User: How does a binder grip a site where lysines and glutamates sit among nonpolar side chains and exposed loop backbone? The target is a bacterial RimI-like ribosomal protein S18 acetylase, and the design is an 81-residue minibinder.

Target: MEIVVNNPSPGDIGWLISIHGKLYAEQFNFDSNFEIAIAKKVLTFLEAPHTFNRLWIASTDNKRVGSIAVSLQHDQTAFVNFLLVKTQYRGYEIARKLLDKVISHSKDNDLETLRLETYSCLESARKLYSKYGFEIYKKNEAVQKYGRTFQQEFRKKTL

Starting binder: DDELVRLFNELTPEDQKFVRFLAKGVAEGERERAAALMRFVVDDDDALDMARFMLGFEVSDPEDAEKLKAALRALLRELEQ

The two are predicted to dock like this:
């Protein structure tokens, strides 16, 4: 089964918001405020005025299966966001392909640092980030959002 | 414009960097995107915090956030004239 990673097409923005809200509710018991927050983050990303910024959608057989985005911060750091792979498509290295896309794009633009935010409850993502050399440089303690309490982790990787 | 300059000078250094970043987007031909982002954030504290975080700026205290929004509204008014 072939996995294709492309620029977004019409309808992909709505899908991105919907799948984040649905998956986080099902797997982490986040409430609907998370979907609202993702919608705001996606709009903020799309309006940011940088030609570096990329959103990619992974698909197979014309089905959307995953996403990732990267944006340029004012200090020339690449910020990774919206990494998601649908549950039934895990085990096909899709998350790795998406993250490699961000790393290659960042290297091609001579960036030296990638940063991201993740949550303590996202154990699979945290393992992936650790394997890719993303090290924790900041934590916020017991954050209460989306009907849950968790730690925010801020990680960085030197390229 | 005396109003924009006065509001800008009352901002924290970090918030001044953010306003300059948006103004630079206007100067570099990204006027529509910069204006759209400003319209999106001036009345929504969560959106403002998200935009600042995503662009790598520190999030301000609530009192400083009100001053920042006032400066952004003034800048937006200048752009729409």
């Amino acid at each position: 089964m072939e996995i294709v990673v492309n620029n977004p097409s019409p309808g992909d923005i709505g899908w991105l918001i919907s799948i984040h809200g649905k998956l986080y509710a099902e797997q982490f018991n986040f409430d609907s405020n998370f979907e609202i927050a993702i919608a705001k983050k996606v709009l903020t990303f799309l309006e940011a005025p940088h030609t570096f910024n990329r959103l990619w959608i992974a698909s197979t057989d014309n089905k959307r299966v995953g996403s990732i985005a990267v944006s340029l911060q004012h200090d020339q750091t690449a910020f990774v966001n919206f990494l998601l792979v649908k549950t039934q498509y895990r085990g096909y290295e899709i998350a790795r392909k998406l993250l490699d896309k961000v790393i290659s794009h960042s290297k091609d633009n001579d960036l030296e640092t990638l940063r991201l935010e993740t949550y303590s409850c996202l154990e699979s993502a945290r393992k992936l980030y650790s394997k890719y050399g993303f090290e924790i440089y900041k934590k916020n303690e017991a954050v209460q959002k989306y009907g849950r309490t968790f730690q925010q982790e801020f990680r960085k990787k030197t390229l | 414009d005396d109003e924009l300059v006065r509001l800008f000078n009352e901002l924290t250094p970090e918030d001044q960097k953010f306003v300059r970043f948006l103004a630079k987007g206007v100067a570099e031909g990204e006027r529509e995107r910069a204006a759209a982002l400003m319209r999106f954030v001036v009345d929504d504290d969560d959106a403002l915090d998200m935009a600042r975080f995503m662009l790598g700026f520190e999030v301000s205290d609530p009192e400083d956030a009100e001053k920042l929004k006032a400066a952004l509204r003034a800048l937006l008014r200048e752009l729409e004239q």

Reply: It has to balance charge, shape and hydrogen bonding. Every structure and binding outcome here is computed, and none is measured.

User: Is binding lower or higher after F40R and F53H?

Reply: Far higher, by prediction. In binder helix 3, Arg40 replaces a ring lying against target Lys40 and Leu43, adding a salt bridge to Glu47 and a hydrogen bond to Thr44. In helix 4, His53 hydrogen-bonds to target Glu117, where phenylalanine only packs. Both plausibly suit these polar partners, though neither is isolated. Both enter the working design, the baseline for the next round.

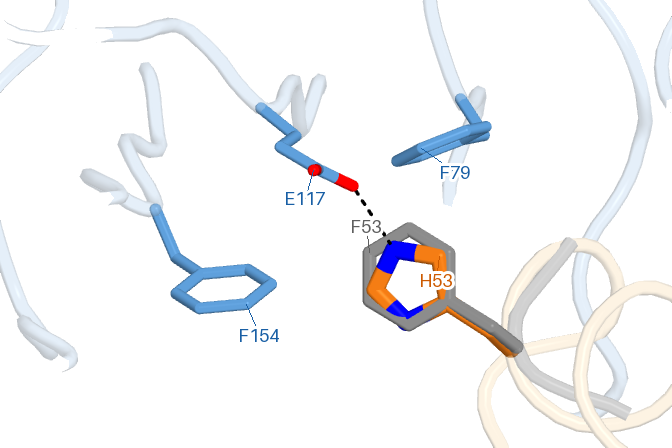
F53H, old side chain gray and new orange, with target Phe79, Glu117 and Phe154 in blue. Dashes in these pictures mark polar contacts in a single prediction; the text follows the consensus of the predictions, so the two can differ.

User: Does the E30W, H53L variant show enhanced affinity?

Reply: No, predicted affinity is diminished. Binder loop residue 30 adds target His50 to its Pro49 contact, but Leu53 cannot hydrogen-bond to target Glu117, which may outweigh that gain.

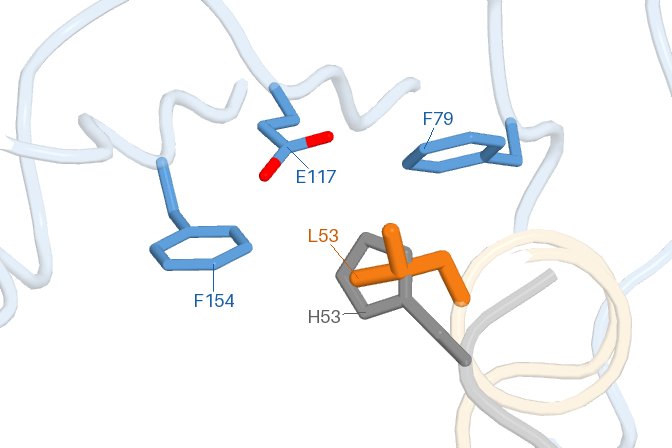
H53L with target Phe79, Glu117 and Phe154.

User: Do R33E and M54T improve or worsen binding?

Reply: They greatly worsen predicted binding, leaving no reliable pose. Glutamate at helix 3 position 33 may repel target Glu47, the arginine's neighbour, while threonine may fall short of target Thr44 and Phe45, which Met54 reaches from helix 4.

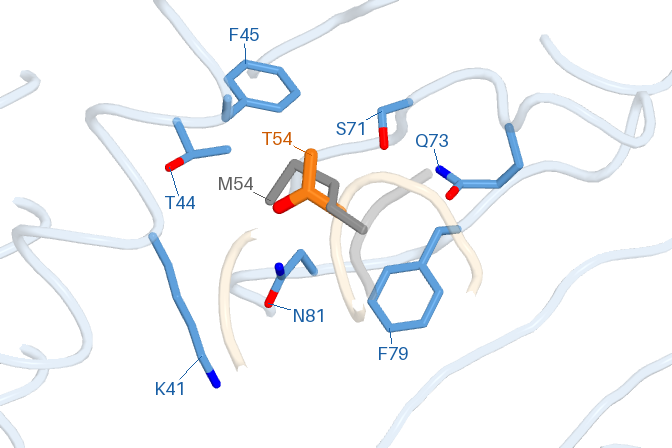
M54T with target Thr44, Phe45 and Gln73.

User: With E30A and L37V, would binding suffer?

Reply: Yes, severely in the prediction, and the binder's placement becomes uncertain. Shorter side chains could weaken Glu30's contact with target Pro49 and, in helix 3, Leu37's with target Glu47.

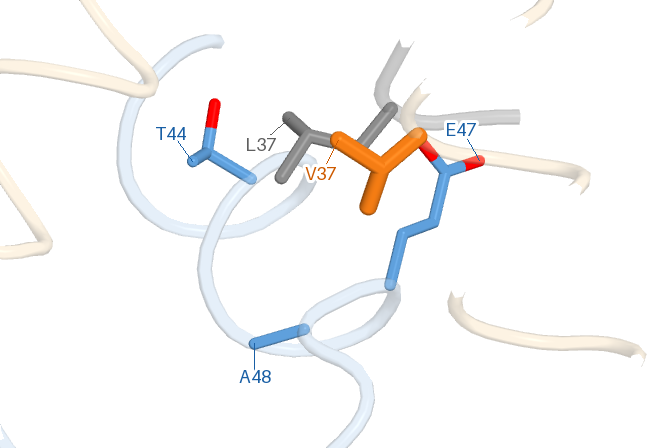
L37V with target Thr44, Glu47 and Ala48.

User: Is the F21Y, M50E version a better binder?

Reply: No, they are predicted to be on par, so the working design stays. In helix 2, Tyr21 trades target His74 for Pro49. In helix 4, Glu50 gains a salt bridge to target Lys41 while binder Asp46 loses its bridge to Lys40, perhaps an even exchange.

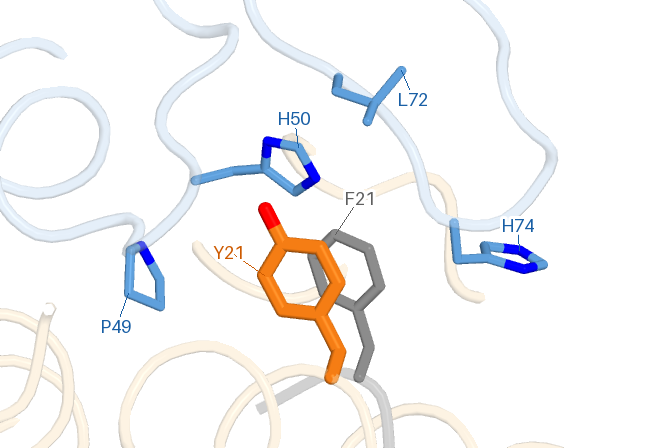
F21Y with target Pro49, His50 and His74.

User: In which direction do R33M and L37T push binding?

Reply: Sharply downward, as modelled, with no dependable pose. Both original side chains rest on target Glu47. Losing the positive charge, leucine's nonpolar bulk, or both may be responsible.

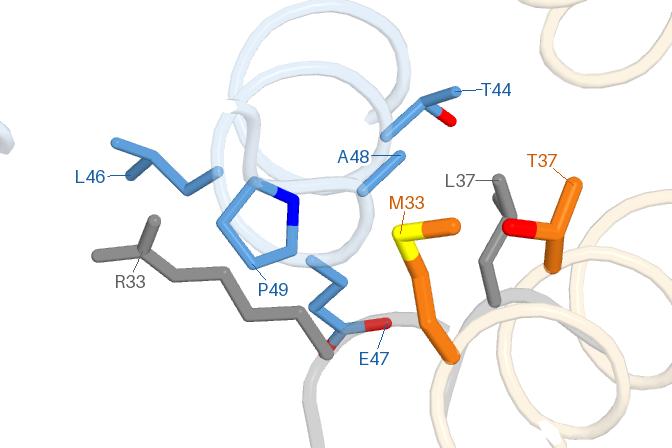
R33M and L37T with target Thr44, Glu47 and Pro49.

User: Is binding lower or higher after E30Y and L55F?

Reply: Predicted binding is higher, and both swaps join the working design. Tyr30 extends beyond target Pro49 to His50 and Thr51. In helix 4, Phe55 keeps the backbone hydrogen bond to target His74 and adds packing against Thr44 and Ala48. The rings plausibly cover more surface.

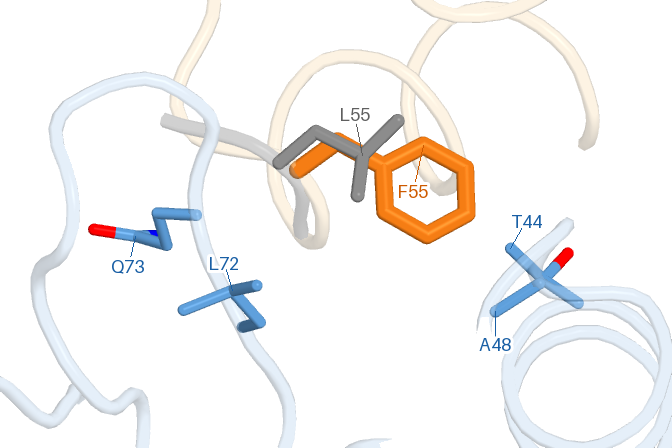
L55F with target Thr44, Ala48, Leu72 and Gln73.

User: Do G25S and L37K enhance affinity?

Reply: No, computed affinity is greatly diminished, and no convincing complex forms. Lysine puts a charge where Leu37 nestles against target Thr44 and Glu47. Gly25, in helix 2, only grazes target Pro49, but may lack room for a side chain.

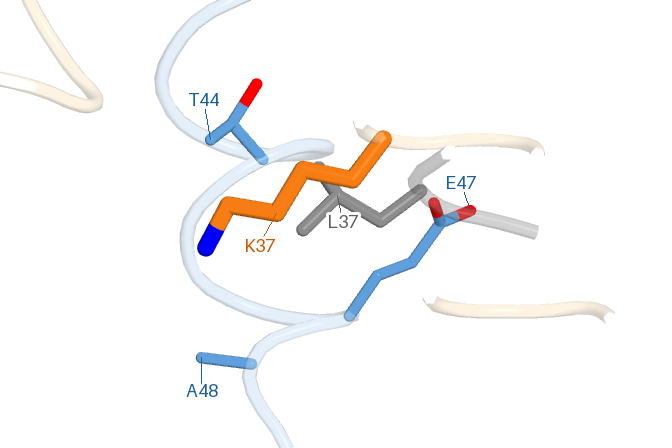
L37K with target Thr44, Glu47 and Ala48.

User: Do M54S and G56N improve or worsen binding?

Reply: They worsen it greatly in the model, and the binder shifts. Ser54 loses methionine's packing against target Lys41, Thr44, Phe45 and Ser71, possibly removing an anchor. Binder loop residue 56 switches its backbone hydrogen bond from target His74 to Lys138.

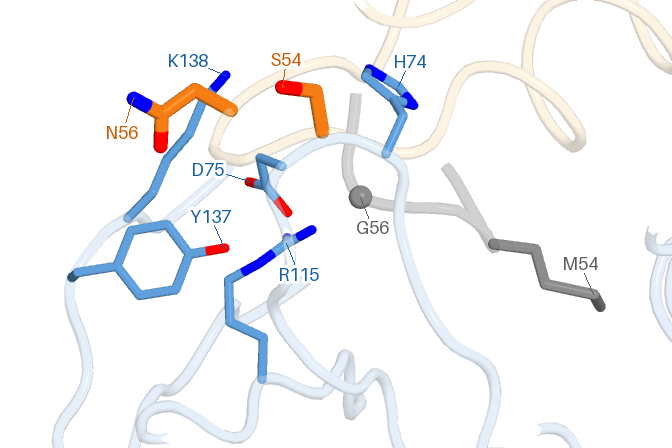
M54S and G56N, binders superimposed, with target His74, Arg115 and Lys138.

User: Would binding suffer with G25V and A34Y?

Reply: Yes, it is expected to suffer badly, and the pose is unresolved. Gly25 and helix 3's Ala34 only brush target Pro49, so larger residues may crowd that loop or the binder's own helices.

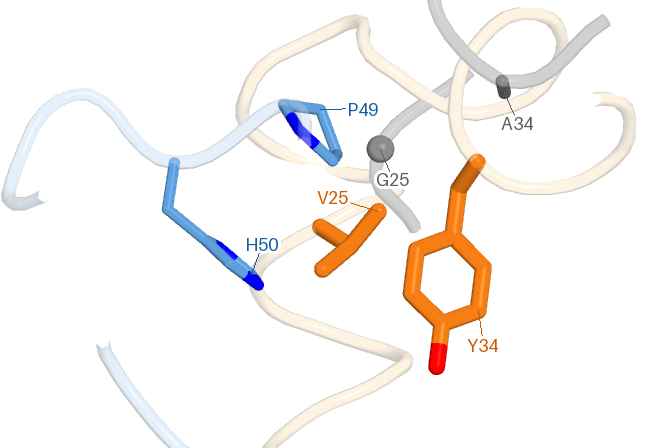
A34Y and G25V with target Pro49 and His50.

User: Is the R33V, D44Q version a better binder?

Reply: No, it is predicted to be far poorer, with no trustworthy placement. Valine cannot reproduce Arg33's hydrogen bonds to the target backbone at Ala48 and His50, nor can glutamine replace the salt bridge from binder loop Asp44 to target Lys40. Either loss could matter.

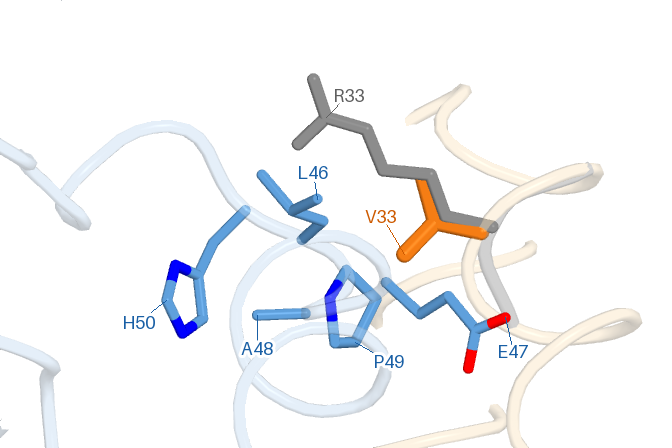
R33V, overlaid on the earlier pose, with target Glu47, Ala48 and His50.

User: Which way do M50P and F57S push binding?

Reply: Steeply downward, by prediction. Pro50 gives up methionine's packing on target Ala37, Lys40 and Lys41 and may distort helix 4. In the following loop, Ser57 scarcely reaches target His74, where phenylalanine rests.

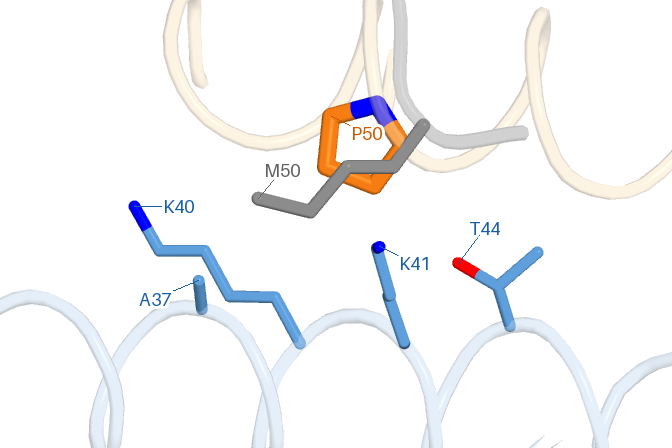
M50P with target Ala37, Lys40, Lys41 and Thr44.

User: Is binding lower or higher after H53R and F55L?

Reply: Lower, as computed. Arg53 loses the hydrogen bond to target Glu117 and the contacts with Phe79 and Phe154, and approaches Lys145, which may repel it. Leu55 keeps its backbone bond but loses target Thr44 and Ala48.

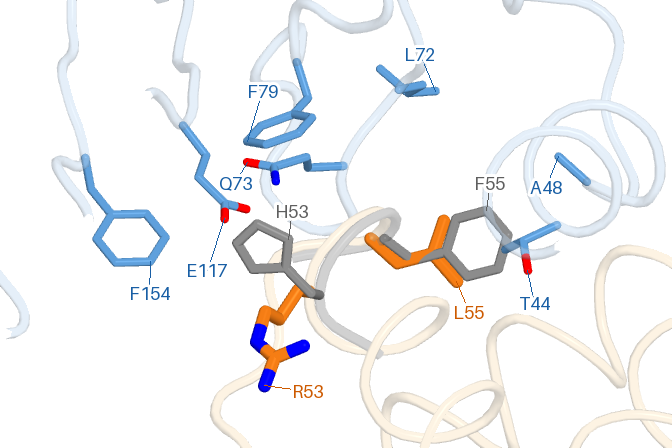
H53R and F55L with target Thr44, Ala48, Glu117 and Phe154.

User: Do Y30M and R31K enhance affinity?

Reply: Yes, predicted affinity is enhanced, and both enter the working design. Met30 keeps target Pro49 and Thr51 but releases His50, while helix 3 position 31 has no lasting target contact either way. Binder Phe21 gains a backbone hydrogen bond to target His50 and packing on Leu72 and Gln73, yet Arg33 loses its bonds to the target backbone. These mixed changes offer no clear explanation.

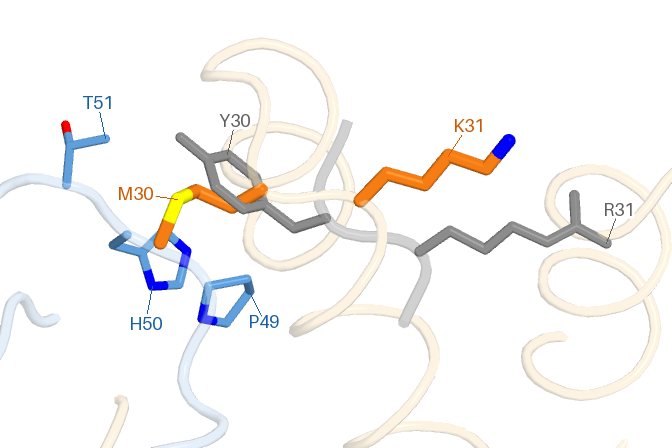
Y30M and R31K with target Pro49, His50 and Thr51.

User: Do V26A and M54R improve or worsen binding?

Reply: They worsen modelled binding, and the pose moves. Arg54 loses methionine's hold on target Thr44, Phe45 and Gln73, suggesting that charge fits poorly there. Helix 2 position 26 makes no consistent target contact before or after.

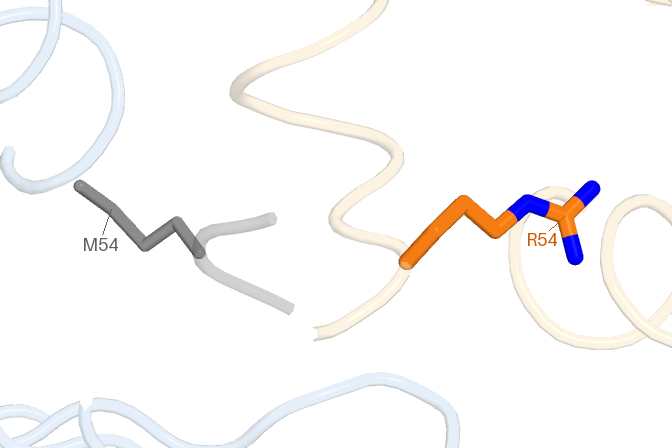
M54R, with the binders superimposed.

User: Would binding suffer with R39K and M54R?

Reply: Yes, heavily, the prediction says. Arg54 again disengages and the binder shifts, pointing to the shared swap. Helix 3 position 39 has no stable target contact, so the larger drop is unexplained.

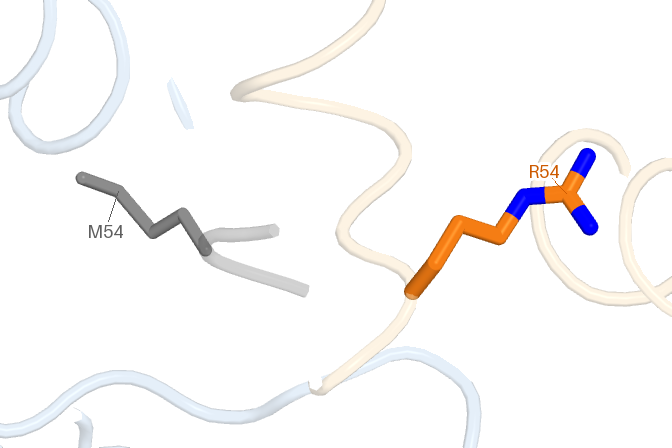
M54R in the variant carrying R39K, with the binders superimposed.

User: Is the E28D, R39K version a better binder?

Reply: No, it is predicted to be poorer. In helix 2, Glu28 hydrogen-bonds to the side chain and backbone of target Thr51. Aspartate loses both bonds, probably because it is shorter. R39K may also contribute, despite lacking a lasting contact.

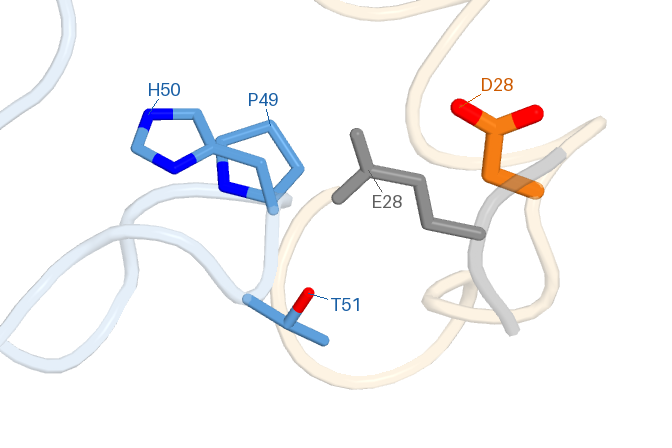
E28D with target Pro49, His50 and Thr51.

User: Which design comes out best?

Reply: The one carrying E30M, R31K, F40R, F53H and L55F. It is predicted to bind far better than the start, with a confidently modelled interface.

Final binder: DDELVRLFNELTPEDQKFVRFLAKGVAEGMKERAAALMRRVVDDDDALDMARHMFGFEVSDPEDAEKLKAALRALLRELEQ

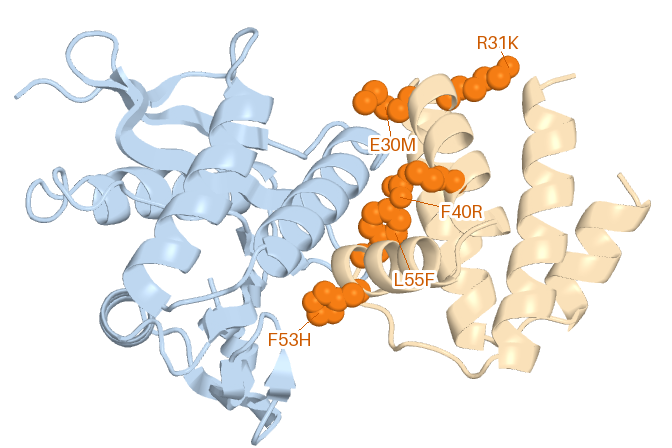
The final complex, target pale blue and binder pale orange, with changed side chains as orange spheres.

User: What does this target want from a binder?

Reply: Paired swaps make individual preferences tentative, but the predictions favor matched polar partners: binder Arg40 for target Glu47 and Thr44, His53 for target Glu117, and Glu28 for target Thr51. They also favor nonpolar packing from binder Leu37, Met50, Met54 and Phe55 along the target helix, and from Met30 and Phe21 around the target's Pro49 to Thr51 loop. The backbone of binder residues 53 to 56 holds target Gln73 and His74.

They favor keeping Arg33, and small residues at binder positions 25 and 34. The swaps to avoid appear to be shorter or polar side chains at 37, small polar or charged ones at 54, leucine or arginine at 53, and proline at 50.